# Mutating a minibinder against a Proteus mirabilis PRD domain-containing protein

The target is a PRD domain-containing protein from Proteus mirabilis.

Target sequence: MTHFIQSITNIVKYYLNIEYDIGSLNYRRFVTHLRYFSIRLFSQPENDHEPLENELLDIIKDKYHQPYMCCLKISKFIKDKYNCTLDDNEILYLIIHIAKIAEDNKKMNK

Starting binder sequence: SEEDYIELERLRESLYAQILRLYARELREGSGEEIDDVYEMMAWVARIADEYLERVRREIDRRARQ

The two are predicted to dock like this:
């Protein structure tokens, strides 16, 4: 679990070239989300993903393209290391968290 | 055209339905997170959806003036 969370936070840090503010609310929310994300991922429910179109995800992907590309790296890491595939809702939630951290980093530095 | 405004309303309903499903899923399955944190994230997503819908409405309005 700790290695899993650290691997993902490193992917985000180096792909987006950011520094975390570990005292910030959005960082705490991101790490907390990653803990529960790992529990869900390794407890894998039998349910199929909601396969239908996701207009919300398309809008989010376009608005936050770099956070979305970062999530593709995270998805590849998870697939390569654990042979797990993320559903669209998990990807959407990751984009949101990463986008908020990226915006915090912009305000903090340039 | 009236068809453009009807399709805009369909898109609005679809986006809010998707937001509500995401919110309900997170409350049910991700409940270790604080409810206020989940609510704030959903409010942020709703704002992004509203901004997109407003852009679409403005484009429809612009075309109607021509």
């Amino acid at each position: 679990m700790t290695h899993f969370i650290q691997s993902i936070t490193n992917i985000v840090k180096y792909y987006l070239n950011i520094e975390y503010d570990i005292g910030s609310l959005n960082y705490r929310r991101f790490v907390t989300h990653l803990r529960y994300f790992s529990i869900r991922l390794f407890s894998q429910p039998e349910n199929d993903h909601e396969p239908l179109e996701n207009e919300l995800l398309d809008i989010i992907k376009d608005k936050y393209h770099q956070p979305y590309m970062c999530c593709l790296k995270i998805s590849k890491f998870i697939k390569d290391k654990y042979n797990c595939t993320l559903d669209d809702n998990e990807i959407l939630y990751l984009i949101i968290h990463i986008a908020k951290i990226a915006e915090d980093n912009k305000k903090m530095n340039k | 055209s009236e068809e453009d405004y009807i399709e805009l309303e369909r898109l609005r309903e679809s986006l809010y339905a998707q937001i509500l499903r995401l919110y309900a899923r997170e409350l049910r399955e991700g409940s270790g997170e604080e409810i206020d944190d989940v609510y704030e994230m959903m409010a942020w997503v709703a704002r992004i959806a509203d901004e997109y819908l407003e852009r679409v409405r403005r484009e429809i309005d612009r075309r109607a003036r021509q």

Nothing here is measured in an experiment; all structures and binding effects are computed predictions.

## Design 1: Met42 to Ala

Would the Met42 to Ala variant bind the target better or worse than the starting binder?

Result: Neither; predicted binding is about the same. Met42, in the binder's second helix, rests against target Tyr93, whereas the short alanine has no lasting partner. That contact appears dispensable. The starting binder remains the incumbent, the best design so far and the basis for the next mutation.

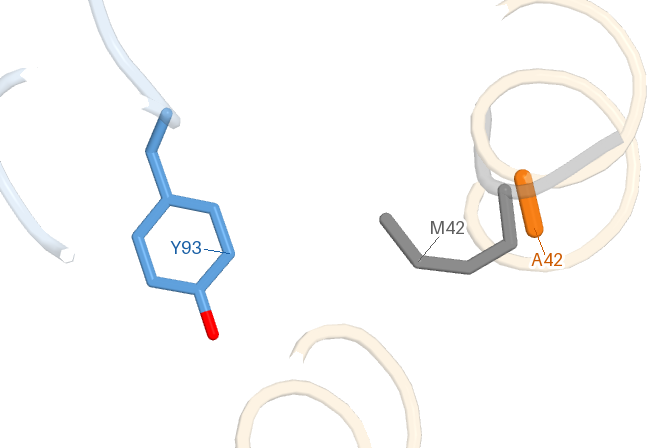
Binder Met42 to Ala beside target Tyr93, with the old side chain in gray, the new one in orange and the target residue in blue. Each close-up shows one of several predicted models, with close polar atoms joined by dashes; the text goes by what most predictions agree on, which may be fewer bonds.

## Design 2: Glu34 to Asp

Would dropping Glu34 to Asp from the panel mean missing a better binder?

Result: Yes, keep it; it is predicted to bind better. The mutation shortens an acidic side chain in the second helix, and neither version holds a contact with the target. Elsewhere, binder Glu33 settles against target Tyr36, and binder Trp44 trades packing against target Tyr64 for a hydrogen bond. Other packing is lost, so the contacts offer no clear explanation. This design becomes the incumbent, and Asp34 is carried forward.

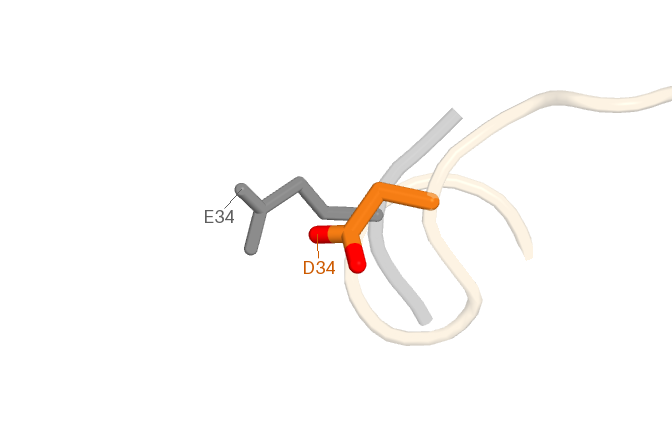
Binder Glu34 to Asp, with no target residue near enough to draw.

## Design 3: Leu11 to Val

What does Leu11 to Val do to affinity for the target?

Result: It lowers predicted affinity sharply. Both side chains only graze target Glu55 from the binder's first helix, so direct contacts do not explain the drop. Valine branches close to the backbone and generally suits helices less well than leucine, which may contribute. Leu11 stays.

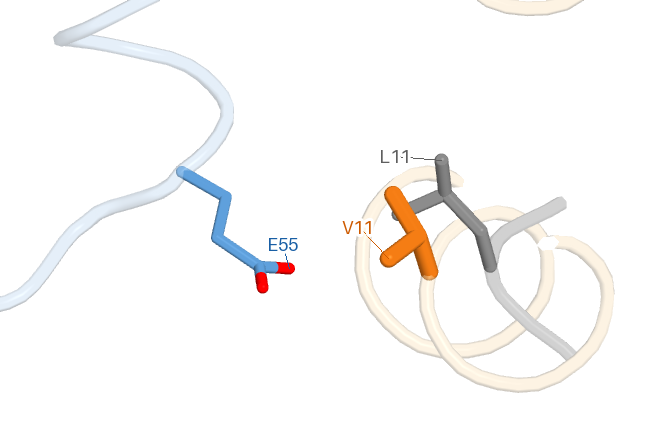
Binder Leu11 to Val near target Glu55.

## Design 4: Gly32 to Phe

Would the Gly32 to Phe variant bind better or worse than the incumbent?

Result: Worse, according to the prediction. Gly32 lies in the loop between the binder's helices, where its backbone hydrogen-bonds to target Tyr36. Phenylalanine loses that bond and finds no stable contact for its ring, while binder Met41 and Met42 come away from target Tyr93. The loop may need glycine's small size or flexibility here, and Gly32 is retained.

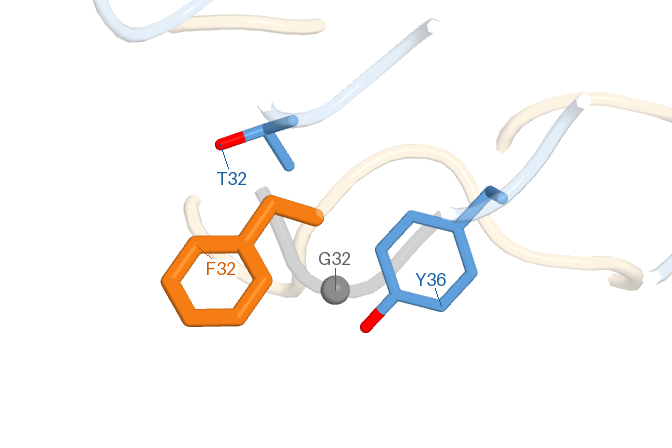
Binder Gly32 to Phe near target Thr32 and Tyr36, with the old binder laid onto the new pose.

## Design 5: Glu33 to Lys

If Glu33 to Lys is left out, is a better binder missed?

Result: No, it is expected to bind about the same. Either residue, early in the second helix, hydrogen-bonds to target His33 and lies against both it and target Tyr36. A long polar side chain seems to serve with either charge. The incumbent keeps Glu33.

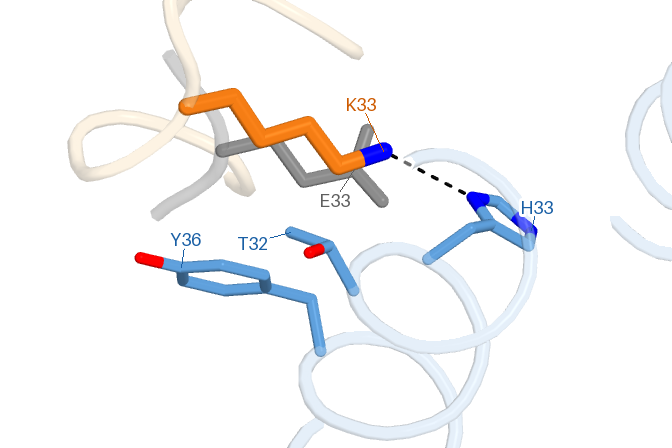
Binder Glu33 to Lys with target Thr32, His33 and Tyr36.

## Design 6: Asp37 to Glu

How does Asp37 to Glu affect affinity?

Result: It lowers the computed affinity. Asp37, in the binder's second helix, forms a salt bridge with target Arg29. Glutamate still touches the arginine but no longer makes the bridge. Since the charge is unchanged, the extra carbon probably puts the acidic group out of position. Asp37 stays.

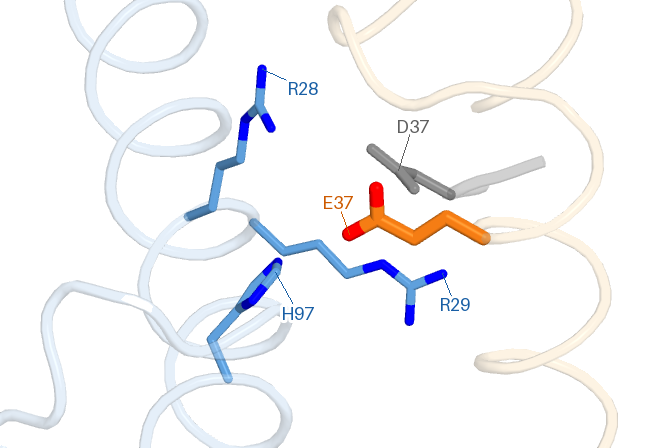
Binder Asp37 to Glu with target Arg28, Arg29 and His97.

## Design 7: Glu40 to Arg

Does the Glu40 to Arg variant bind better or worse than the incumbent?

Result: It is modelled to bind worse. Binder Glu40, one helical turn beyond Asp37, also lies against target Arg29. The mutation places a positive charge beside that positive side chain, making repulsion a likely cause. The incumbent keeps Glu40.

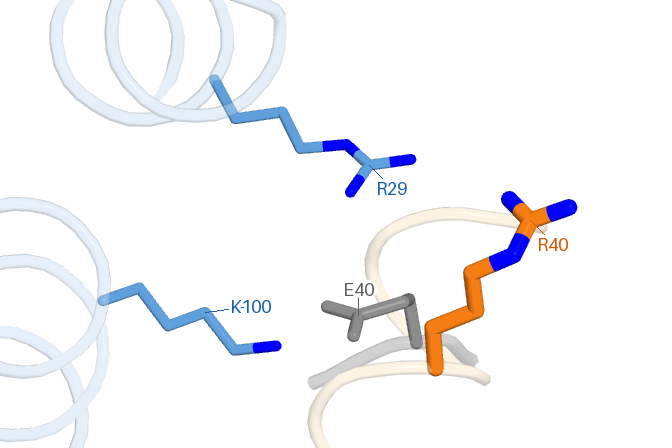
Binder Glu40 to Arg with target Arg29 and Lys100.

## Design 8: Glu51 to Arg

Suppose Glu51 to Arg is dropped. Does a better binder go with it?

Result: No, drop it; predicted binding declines. Glu51, farther along the second helix, makes a salt bridge with target Lys63. Arginine cannot pair with a lysine in this way and finds no other lasting partner. The lost attraction, the reversed charge or both may account for the decline.

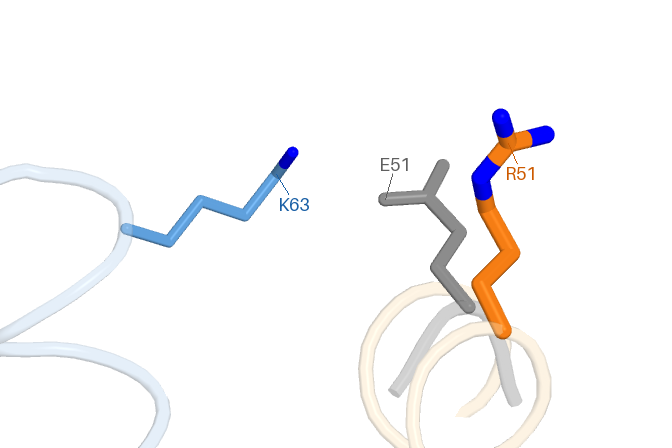
Binder Glu51 to Arg beside target Lys63.

## Design 9: Gln18 to Leu

What happens to affinity when Gln18 becomes Leu?

Result: Predicted affinity falls steeply. From the first helix, Gln18 nestles against target Leu56 and hydrogen-bonds to its backbone. A leucine side chain cannot make that bond, which suggests that a polar anchor is lost. However, the variant cannot be placed reliably on the target, so its contacts are unknown. Gln18 stays.

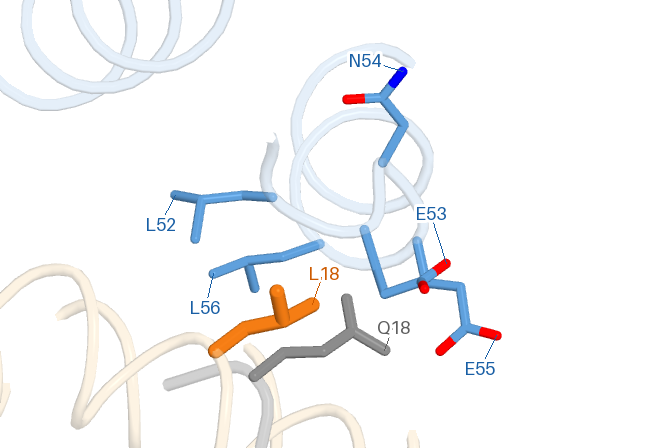
Binder Gln18 to Leu alongside the target stretch from Leu52 through Leu56.

## Design 10: Ile48 to Phe

Would the Ile48 to Phe variant bind the target better or worse than the incumbent?

Result: Far worse than the incumbent, by prediction. Ile48, in the second helix, fits against target Ile60, Lys63 and Tyr64. Phenylalanine reaches all of these plus target Ile59, but binder Trp44 loses its hydrogen bond to target Tyr64, and binder Glu51 its salt bridge to target Lys63. The ring may be too bulky for the site, even though it touches more of the target. Ile48 is retained.

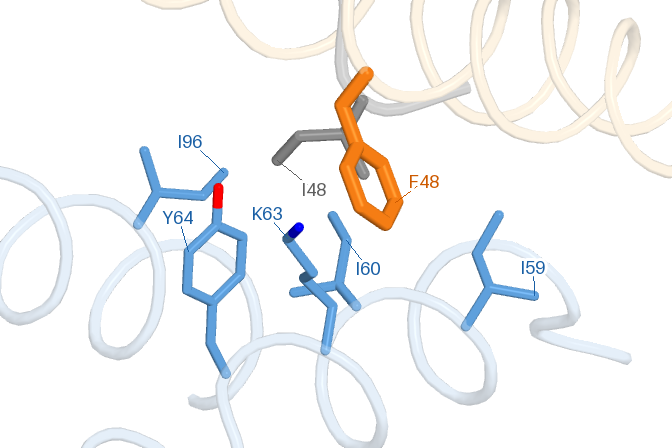
Binder Ile48 to Phe among target Ile59, Ile60, Lys63, Tyr64 and Ile96.

## Design 11: Tyr52 to Glu

Would skipping Tyr52 to Glu mean overlooking a better binder?

Result: No, skip it; binding is expected to weaken. Tyr52, in the second helix, leans on target Ile59, and glutamate keeps that contact. A charged side chain is presumably a poorer cover for a hydrophobic isoleucine than a broad aromatic ring is.

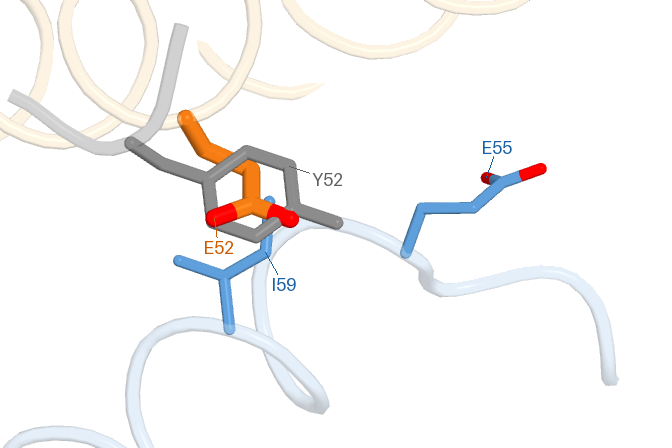
Binder Tyr52 to Glu with target Glu55 and Ile59.

## Design 12: Ile48 to Ser

What does Ile48 to Ser do to affinity?

Result: It greatly lowers the modelled affinity. Serine still touches target Lys63 and adds a hydrogen bond to it, but gives up isoleucine's packing against target Ile60 and Tyr64. The new bond apparently cannot replace that hydrophobic contact. Taken with the phenylalanine variant, this suggests a site suited to a medium-sized nonpolar side chain. Ile48 stays.

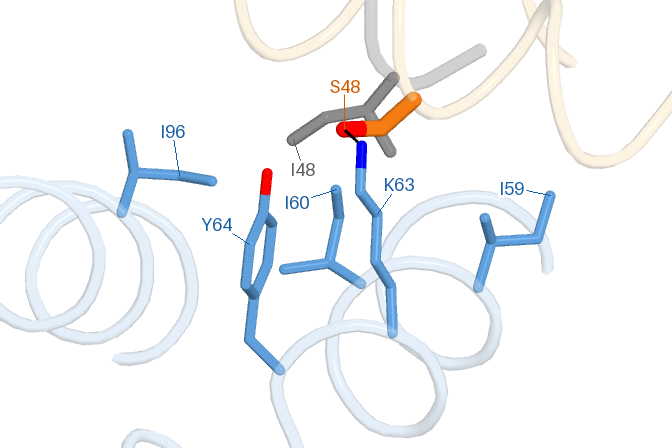
Binder Ile48 to Ser among target Ile59, Ile60, Lys63, Tyr64 and Ile96.

## Design 13: Ile19 to Leu

Would the Ile19 to Leu variant bind better or worse than the incumbent?

Result: Neither; the two are predicted to bind about equally. Ile19, in the first helix, sits against target Leu56, which leucine only brushes. Binder Gln18 meanwhile gains contact with target Glu55. Close packing from position 19 seems not to be essential, and the incumbent is unchanged.

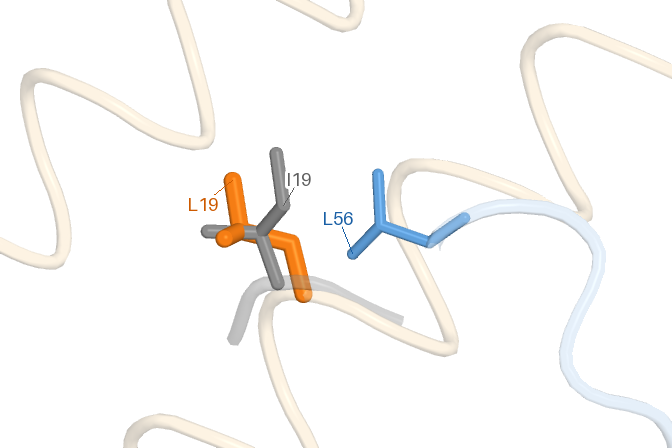
Binder Ile19 to Leu beside target Leu56.

## Design 14: Glu51 to Asn

Is a better binder lost if Glu51 to Asn comes off the panel?

Result: No, leave it off; computed binding declines. The shorter, neutral asparagine loses the salt bridge to target Lys63 and holds no other contact. Because both asparagine and arginine fare worse, repulsion alone is an unlikely explanation, and the negative charge itself appears useful.

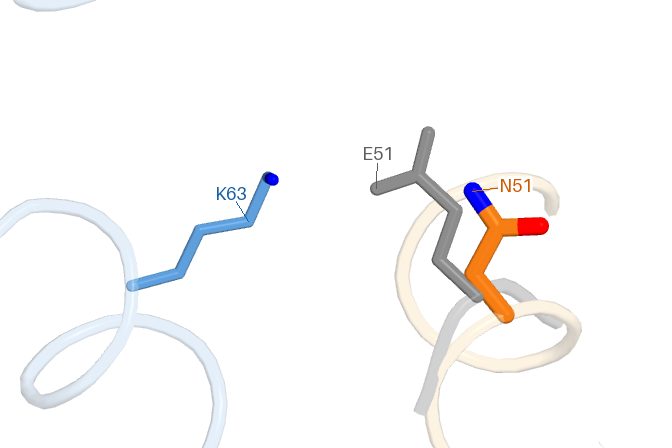
Binder Glu51 to Asn beside target Lys63.

## Design 15: Gly30 to Ala

How does Gly30 to Ala affect affinity?

Result: It raises predicted affinity. Gly30, in the binder's loop, has no persistent target contact, and alanine only skims target Tyr36. The binder's pose shifts, however. Its Tyr23 now meets target Tyr93 and hydrogen-bonds to target His97, and its Leu11 settles against target Glu55. In exchange, binder Ile19, Glu33 and Met41 lose their packing against target Leu56, Tyr36 and Tyr93, respectively.

Alanine restricts the backbone more than glycine does, so the gain may come from a loop that seats the helices differently. This design becomes the incumbent, carrying both Ala30 and Asp34.

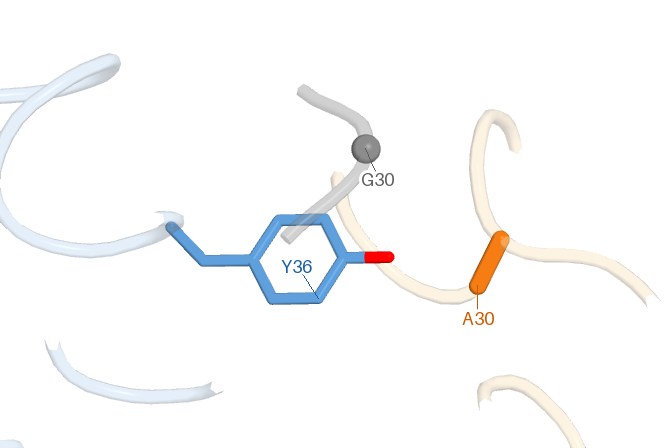
Binder Gly30 to Ala near target Tyr36, with the old binder laid onto the new pose.

## Design 16: Glu59 to Arg

Would the Glu59 to Arg variant bind the target better or worse than the incumbent?

Result: Neither; modelled binding is about the same. Neither residue engages the target from this position late in the second helix. Elsewhere, binder Asp34 loses the hydrogen bond it makes to target Tyr36 in the incumbent, and binder Glu51 loses its salt bridge to target Lys63. That bridge may therefore matter less, at least in this pose, than the mutations at position 51 suggest. Glu59 stays.

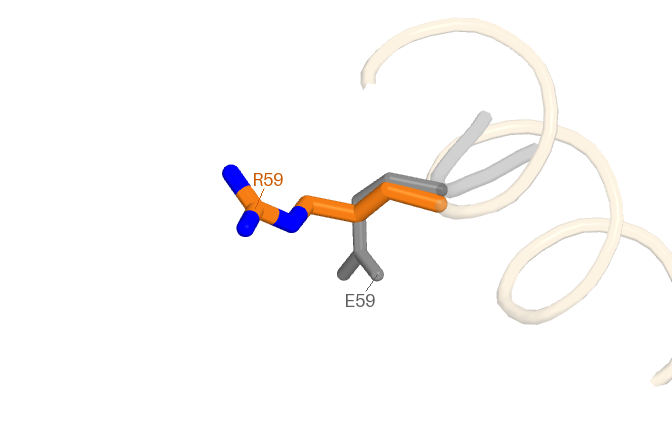
Binder Glu59 to Arg, with no target residue close enough to show.

## Design 17: Leu20 to Arg

Would setting aside Leu20 to Arg mean missing a better binder?

Result: No, predicted binding is about the same. This first-helix position makes no sustained target contact with either side chain, which probably explains why it tolerates a charge. The hydrogen bond from binder Asp34 to target Tyr36 again disappears without evident cost. The incumbent keeps Leu20.

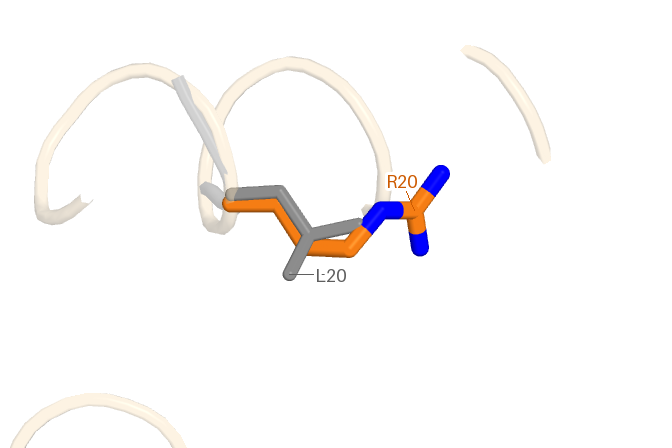
Binder Leu20 to Arg, with no target residue near enough to draw.

## The final design

The best design overall is Design 15, which combines Gly30 to Ala with Glu34 to Asp. It is predicted to bind far better than the starting binder, and its interface is modelled with confidence.

Final binder sequence: SEEDYIELERLRESLYAQILRLYARELREASGEDIDDVYEMMAWVARIADEYLERVRREIDRRARQ

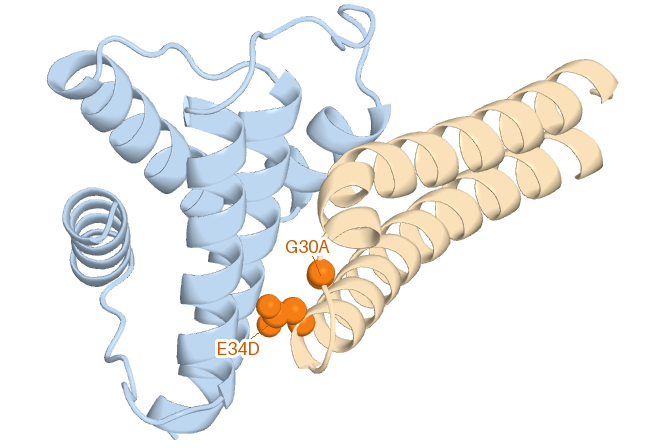
The whole final complex, with the target in pale blue, the binder in pale orange and the mutated side chains, Ala30 and Asp34, as orange spheres.

## What this target wants from a binder

The predictions favor well-fitted nonpolar contact along the target's Ile59, Ile60, Lys63 and Tyr64. Binder position 48 does best with isoleucine, as both a large ring and a small polar group are very costly, and position 52 prefers tyrosine to an acid. Binder Leu15, Leu22, Met41, Trp44 and Val45 extend the packing across target Leu56 and the target helix bearing Tyr93, Ile96 and Lys100, although no mutation tests them.

Among polar contacts, the predictions favor binder Gln18, probably for its hydrogen bond to the backbone of target Leu56. They also favor acids facing the target's positive charges: binder Asp37 and Glu40 at target Arg29, and binder Glu51 at target Lys63.

In and near the binder's loop, the favored residues are small: Ala30, Gly32 and Asp34. Both improvements arise here, probably by indirect means. In the resulting pose, binder Tyr23 hydrogen-bonds to target His97, and binder Glu26 forms a salt bridge with target Arg40.

The binder changes to avoid, by prediction, are valine at 11, leucine at 18, a bulky ring at 32 or 48, serine at 48, a longer acid at 37, a positive charge at 40, removal of the acid at 51 and glutamate at 52.